# Substitutions in a nanobody against a Bacteroidota lipocalin-like protein

The surface this nanobody covered, on a lipocalin-like domain-containing protein from Bacteroidota, was a patchwork of strands and loops. The strands offered aromatic and other hydrophobic side chains among polar ones, while the loops were rich in lysine and glutamate.

Target sequence: MNNKIRITIFVVVLFTFSVYNVNAQTVDKDDLIKKWYLDTYKIGVEKYPPSKKEKNDYILFKKDMTFISMSEGKKESGVWMLNTNGNYIMMTDDKREKVKAYIRTLTPEVLALCFDIKEIREVEICYKSNL

Starting nanobody: EVQLVESGGGLVRAGGSLRLSCAASLRGGDLVNYIMGWFRQDPGKEREFVAAIFWRSSATSYPDSVKGRFTISKDNARNAVYLQMNNLKPEDTAVYYCAVKLRFHPFRREWDYWGQGTQVTVSS

The two are predicted to dock like this:
């Protein structure tokens, strides 16, 4: 009788630890500070490869709160800020244009962003880190 | 190389309808991921976004000023897009341009190819 009670409690404790680990998700600024290479576009459930011209495209978030965006050999730069309440990155380029980038996924290897820009709002832009 | 040819513009009374067409020569190029769209412009004013369609997914986008009145659609076989404009108002009077955007990169906001434009005039 005591062994069954101990086994039951132990199983419940293990189950709750597993649930906690699955649900522990936070956006950490330090996880963003790396070079993110363009990997995939996602529109709805469908995934699409980038064009050949976009092969070397990336976004680099730096510790000094600046960023570099590479598109087909052309660099743009600006400043970034993380808004943890709204789960987005506010990016301001050198032309003072502001863009919200909503974070859909952030892991050590994967960053998925949806930009609040009318023409591409439906696109989830997926990046990978190869560091 | 992309060539875009618009047609279907004209004079229409307020409350009327027009359908614009844009034929594109895109199949020989890099046609994996692109957006086709419509813009409009009065003389001396900036171009205004009107409608866009993502070629592969058929997802569409509109500003509030035309939502519910204008519909963009595509025809894969003809390599064409259409703009159905219903319940037209005098403020819809403009030159309408077809355009293609080949890149989704957020800091490459300019559209890559443009048509010559077609005039739409809405009289009261």
């Amino acid at each position: 009788m005591n062994n069954k009670i101990r086994i039951t409690i132990f199983v419940v404790v293990l189950f709750t630890f597993s649930v906690y680990n699955v649900n522990a998700q936070t956006v950490d600024k330090d996880d963003l500070i790396k070079k993110w290479y363009l990997d995939t576009y996602k529109i709805g459930v469908e995934k699409y490869p980038p064009s050949k011209k976009e092969k070397n495209d990336y976004i680099l978030f730096k510790k000094d709160m600046t960023f570099i965006s590479m598109s087909e050999g052309k660099k743009e730069s600006g400043v970034w800020m993380l808004n943890t309440n709204g789960n987005y990155i506010m990016m301001t380029d050198d032309k003072r244009e502001k863009v919200k980038a909503y974070i859909r996924t952030l892991t050590p290897e994967v960053l998925a962003l949806c930009f609040d820009i009318k023409e591409i709002r439906e696109v989830e832009i997926c990046y990978k880190s190869n560091l | 190389e992309v060539q875009l040819v618009e047609s279907g513009g004209g004079l229409v009374r307020a409350g009327g309808s027009l359908r614009l067409s844009c034929a594109a020569s895109l199949r020989g190029g890099d046609l994996v991921n692109y957006i086709m769209g419509w813009f409009r412009q009065d003389p001396g004013k900036e171009r205004e976004f009107v409608a866009a369609i993502f070629w592969r997914s058929s997802a569409t986008s509109y500003p509030d000023s035309v939502k519910g009145r204008f519909t963009i659609s595509k025809d894969n076989a003809r390599n064409a897009v259409y703009l159905q404009m219903n319940n037209l108002k005098p403020e819809d009077t403009a030159v309408y341009y077809c355009a293609v955007k080949l890149r989704f990169h957020p800091f490459r906001r300019e559209w890559d190819y443009w048509g010559q434009g077609t005039q739409v005039t809405v009289s009261s």

All structures and binding outcomes here were computed rather than measured. Numbering runs sequentially along each chain instead of following an antibody scheme. Each mutant was built on the working design, the best so far, and replaced it only if predicted to bind better.

1. The first mutant changed R to M at position 56 in CDR2, where arginine lay against target Y48. Compared with the starting design, it likely won on binding and became the working design. Methionine kept that contact, suggesting that an uncharged, greasy chain suited the ring better.

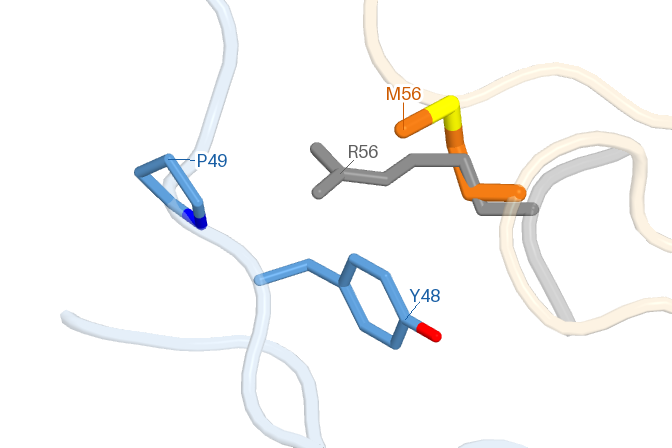
R to M at position 56, with the old side chain gray, the new one orange, and target Y48 and P49 blue. The close-ups each come from a single predicted structure, whose polar contacts are dashed; only those that persist from model to model count as bonds in the text.

2. F to Y at position 104 added a hydroxyl to a CDR3 ring nestled among target Y41, I43, I120 and V123. It left the binder neither more nor less potent in predicted binding and was not kept. Tyrosine touched the same residues, apparently gaining nothing from its hydroxyl.

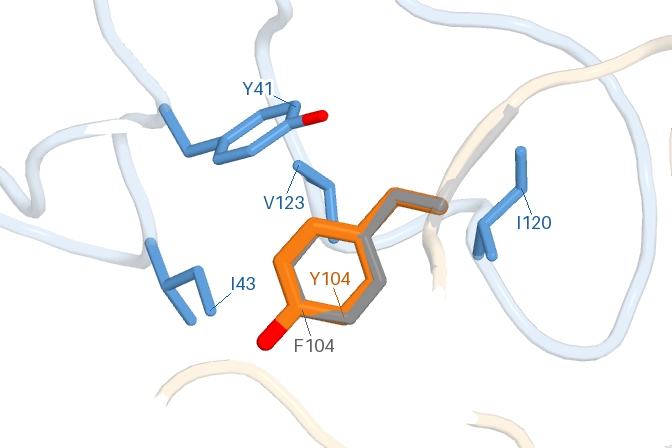
F to Y at position 104, with target Y41, I43, I120 and V123.

3. R to T at position 103 shortened a CDR3 residue that touched target E54 and formed a salt bridge with E72. Predicted affinity went down. Threonine hydrogen-bonded to E54, which probably did not repay the lost bridge.

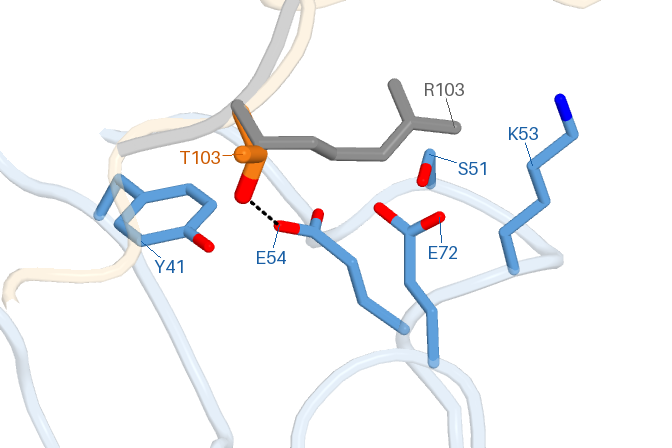
R to T at position 103, with target E54 and E72.

4. W to Y at position 111 replaced a CDR3 tryptophan resting on target E119. The substitution reduced modelled affinity. Tyrosine still met E119, though its smaller ring may have covered it less well.

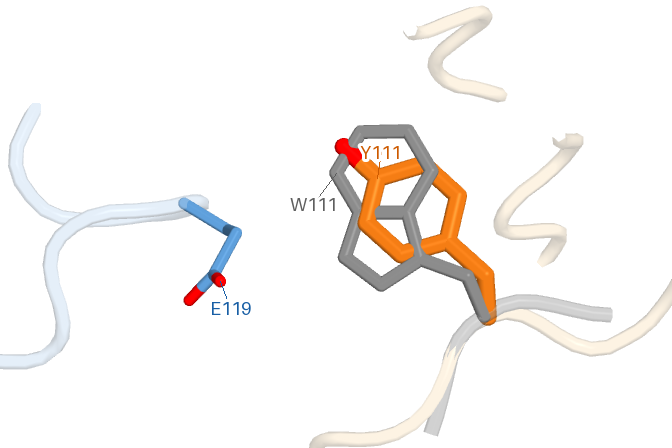
W to Y at position 111, with target E119.

5. R to N at position 103 put an amide in place of the arginine beside target E54 and E72. Against the working design, it likely lost on binding. Asparagine only grazed both glutamates, again suggesting a cost to removing the salt bridge alone.

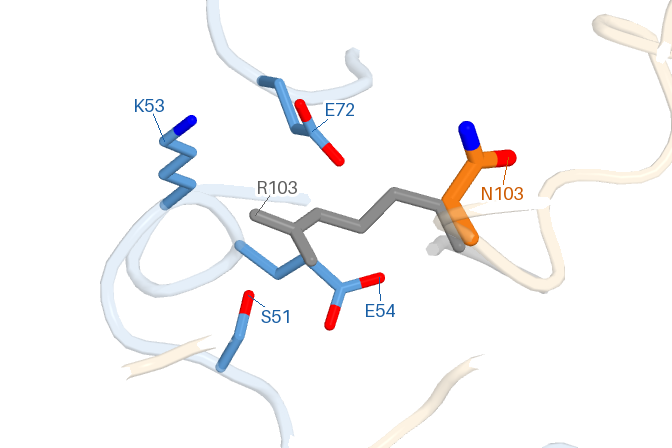
R to N at position 103, with target E54 and E72.

6. F to I at position 54 removed a CDR2 ring that contacted target I43, E122 and V123. It rendered the binder more potent in predicted binding and was carried forward. Isoleucine retained only I43, but binder I35 now touched target E119, and binder K101 formed a salt bridge with it. The smaller residue may have let that target loop settle closer.

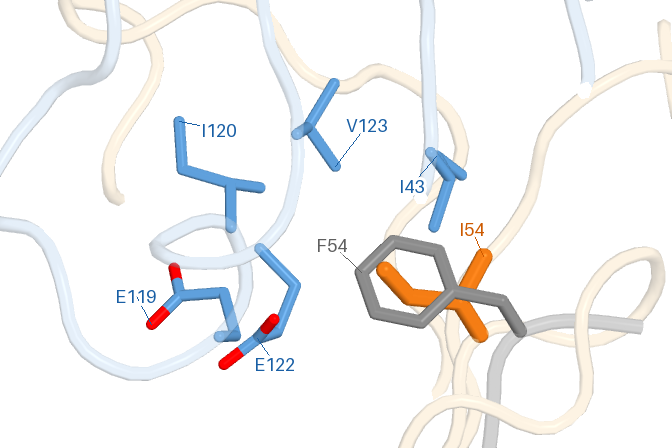
F to I at position 54, with target I43, E119, E122 and V123.

7. D to Y at position 30 replaced a CDR1 aspartate lying against target K53. Predicted affinity fell sharply. Tyrosine found no stable partner. A small acid plausibly suited this lysine-bearing loop, but the contacts did not explain so large a drop.

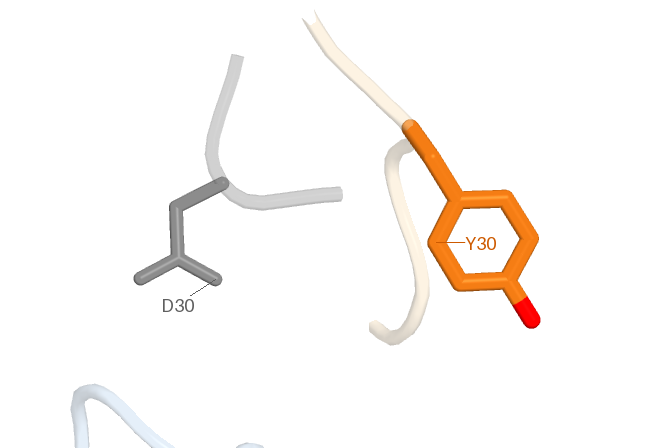
D to Y at position 30, with the old binder laid onto the new pose and no target residue close enough to draw.

8. F to Y at position 104 came up again, now with binder I54 in place and the phenylalanine still among target Y41, I43, I120 and V123. The substitution reduced expected affinity. Tyrosine lost I43, and binder R103 approached the like-charged target K53, either of which could have hurt.

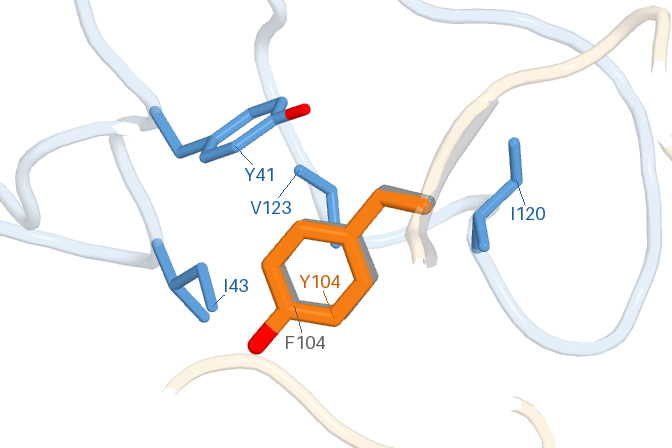
F to Y at position 104, with target Y41, I43, I120 and V123.

9. K to S at position 101 removed the CDR3 lysine that leaned on target E119 and paired with its charge. This mutant likely lost to the working design on binding. Serine made no lasting contact, suggesting that the lysine's reach and charge mattered.

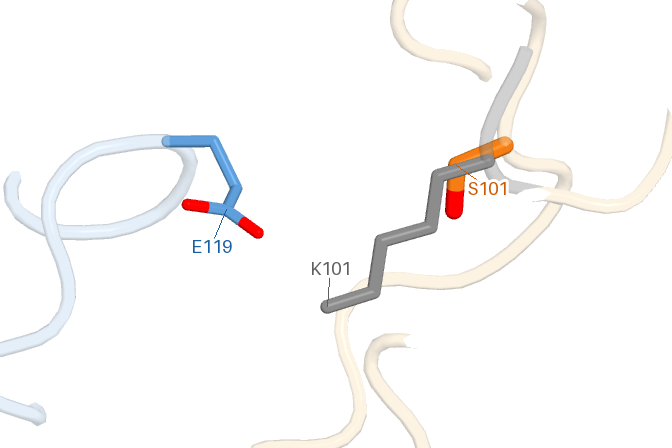
K to S at position 101, with target E119.

10. M to L at position 56 exchanged the methionine on target Y48 for a branched chain. The binder was predicted to be neither more nor less potent, so methionine stayed. Leucine also met Y48, which seemed to accept either hydrophobic shape.

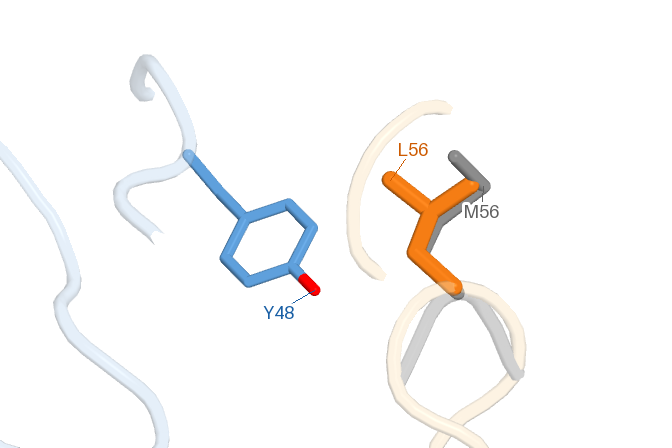
M to L at position 56, with target Y48.

11. P to M at position 106 replaced the CDR3 proline seated on target F115. Computed affinity went down. Methionine still reached F115, but binder F104 slipped off target I43 and binder H105 off target S71. Proline's rigidity probably helped position its neighbours.

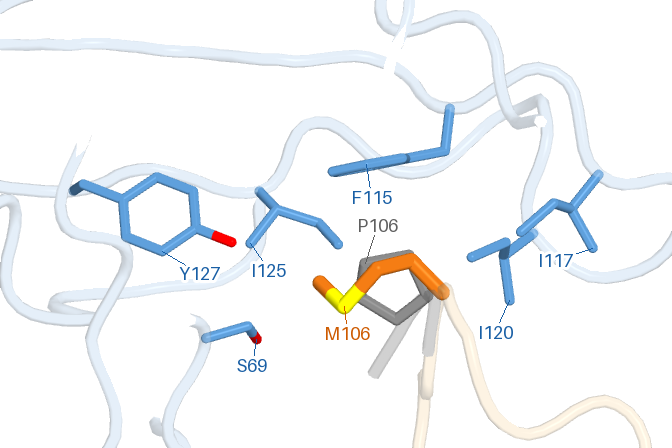
P to M at position 106, with target F115, I117, I120 and I125.

12. This mutant combined M to I at position 56, S to A at position 57, R to S at position 103 and F to Y at position 104. On the target, the methionine had touched Y48, the serine I43 and Y48, the arginine E54 and E72, and the phenylalanine Y41, I43, I120 and V123. Together, the substitutions enhanced predicted affinity, and all four entered the working design. Binder I56 and A57 kept their predecessors' partners, S103 only brushed target E72 and I120, and Y104 lost target I43. In CDR1, V32 gained target Y48, while D30 and N33 engaged target S51. A greasier face around Y48 and a resettled CDR1 may have outweighed the lost salt bridge, but no single substitution could be credited.

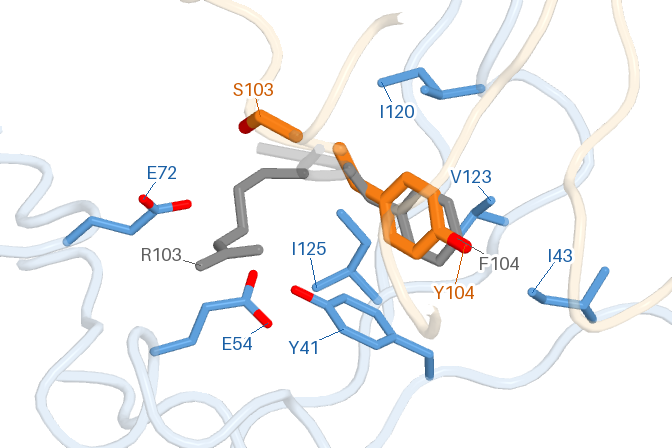
F to Y at position 104 and R to S at position 103, with target Y41, E54, E72, I120 and V123.

13. I to R at position 56 put the original residue back where isoleucine met target Y48. Against the working design, it likely lost on binding. Arginine still touched the ring, but binder V32 left it, and binder N33 lost hydrogen bonds to target S51 and E54. This supported a preference for an uncharged, hydrophobic residue here.

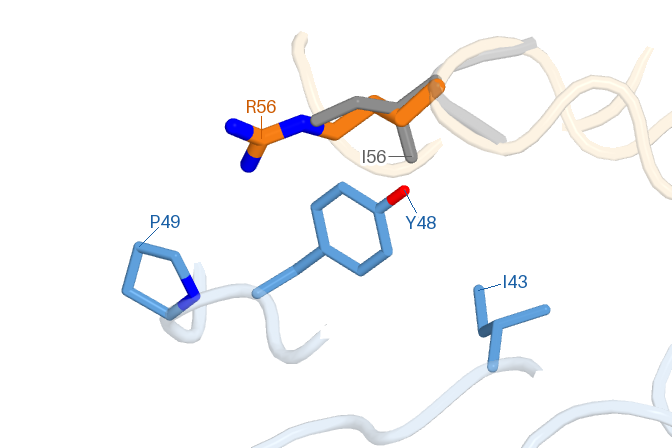
I to R at position 56, with target I43, Y48 and P49.

14. F to Y at position 107 altered a CDR3 ring lodged among target F67, M91, D93 and V99. It made the binder less potent in modelled binding. Tyrosine kept those partners, reached target E76 and hydrogen-bonded to the M91 backbone. Stripping water from its hydroxyl may have cost more than that bond returned.

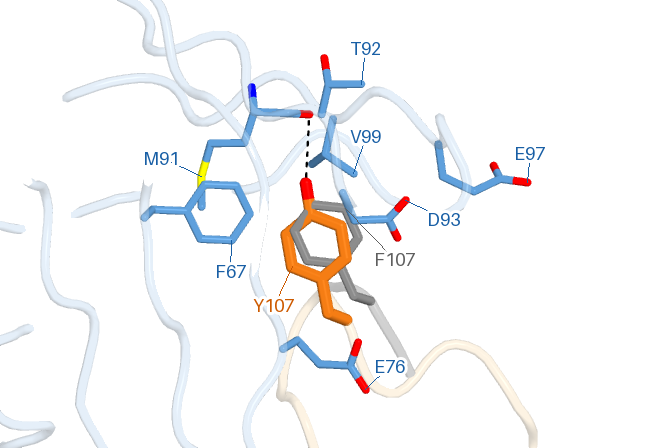
F to Y at position 107, with target F67, E76, M91, D93 and V99.

15. This mutant combined A to Y at position 52 in CDR2 with S to N at position 103, H to K at position 105 and R to D at position 109 in CDR3. On the target, the alanine had touched E119, the serine had grazed E72 and I120, and the histidine had rested on S71 and hydrogen-bonded to S69. The arginine had formed a salt bridge with E97 and a hydrogen bond to the K98 backbone. Predicted affinity dropped steeply. The tyrosine hydrogen-bonded to the target K118 backbone and the asparagine to E72, while the lysine paired with target E54 and D57. The aspartate merely skimmed target I117. Reversing the charge facing E97 was a plausible cause, though no mutant isolated it.

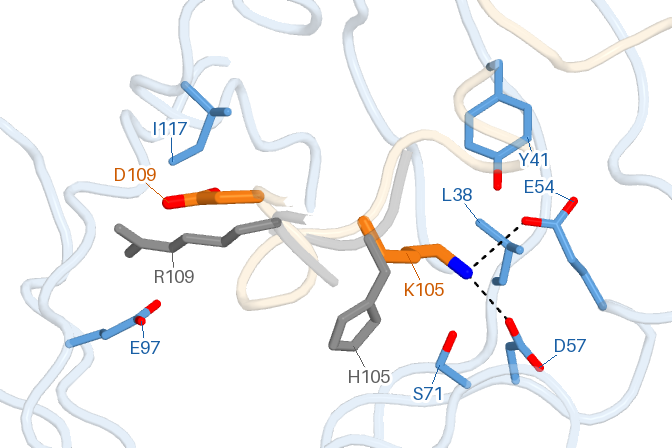
H to K at position 105 and R to D at position 109, with target E54, D57, S71, E97 and I117.

The best design overall was mutant 12, predicted to bind far better than the start, with a confidently modelled interface. It carried the new residues I54, I56, A57, S103 and Y104.

Final nanobody: EVQLVESGGGLVRAGGSLRLSCAASLRGGDLVNYIMGWFRQDPGKEREFVAAIIWIASATSYPDSVKGRFTISKDNARNAVYLQMNNLKPEDTAVYYCAVKLSYHPFRREWDYWGQGTQVTVSS

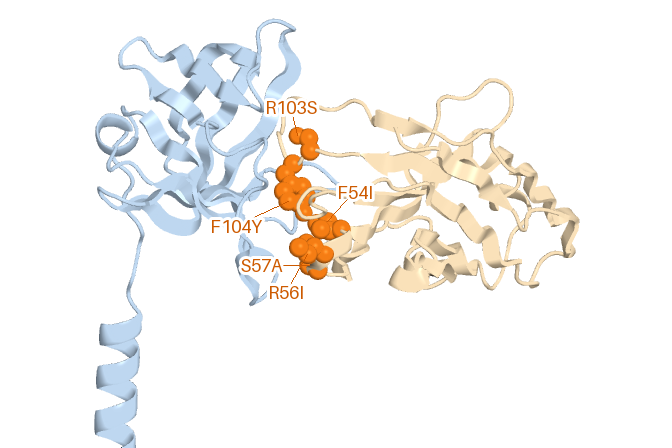
The final complex, with the target pale blue, the binder pale orange and side chains that differ from the start as orange spheres.

The predictions favored an interface carried largely by CDR3: an aromatic ring at 104 against target Y41, I120 and V123, proline at 106 on target F115, and phenylalanine at 107 among target F67, M91 and V99. Target E119 was better served by lysine at 101 and tryptophan at 111 than by the smaller replacements tried. Binder H105 and R109 also looked worth keeping, though neither was changed alone. In CDR2, the models preferred isoleucine over phenylalanine at 54 and a hydrophobic chain at 56 facing target Y48.

The predictions argued against arginine at 56, tyrosine at 30 or 107, and methionine at 106. Removing arginine 103 or adding a hydroxyl at 104 never helped alone, and both were favored only as part of a combination with I56 and A57.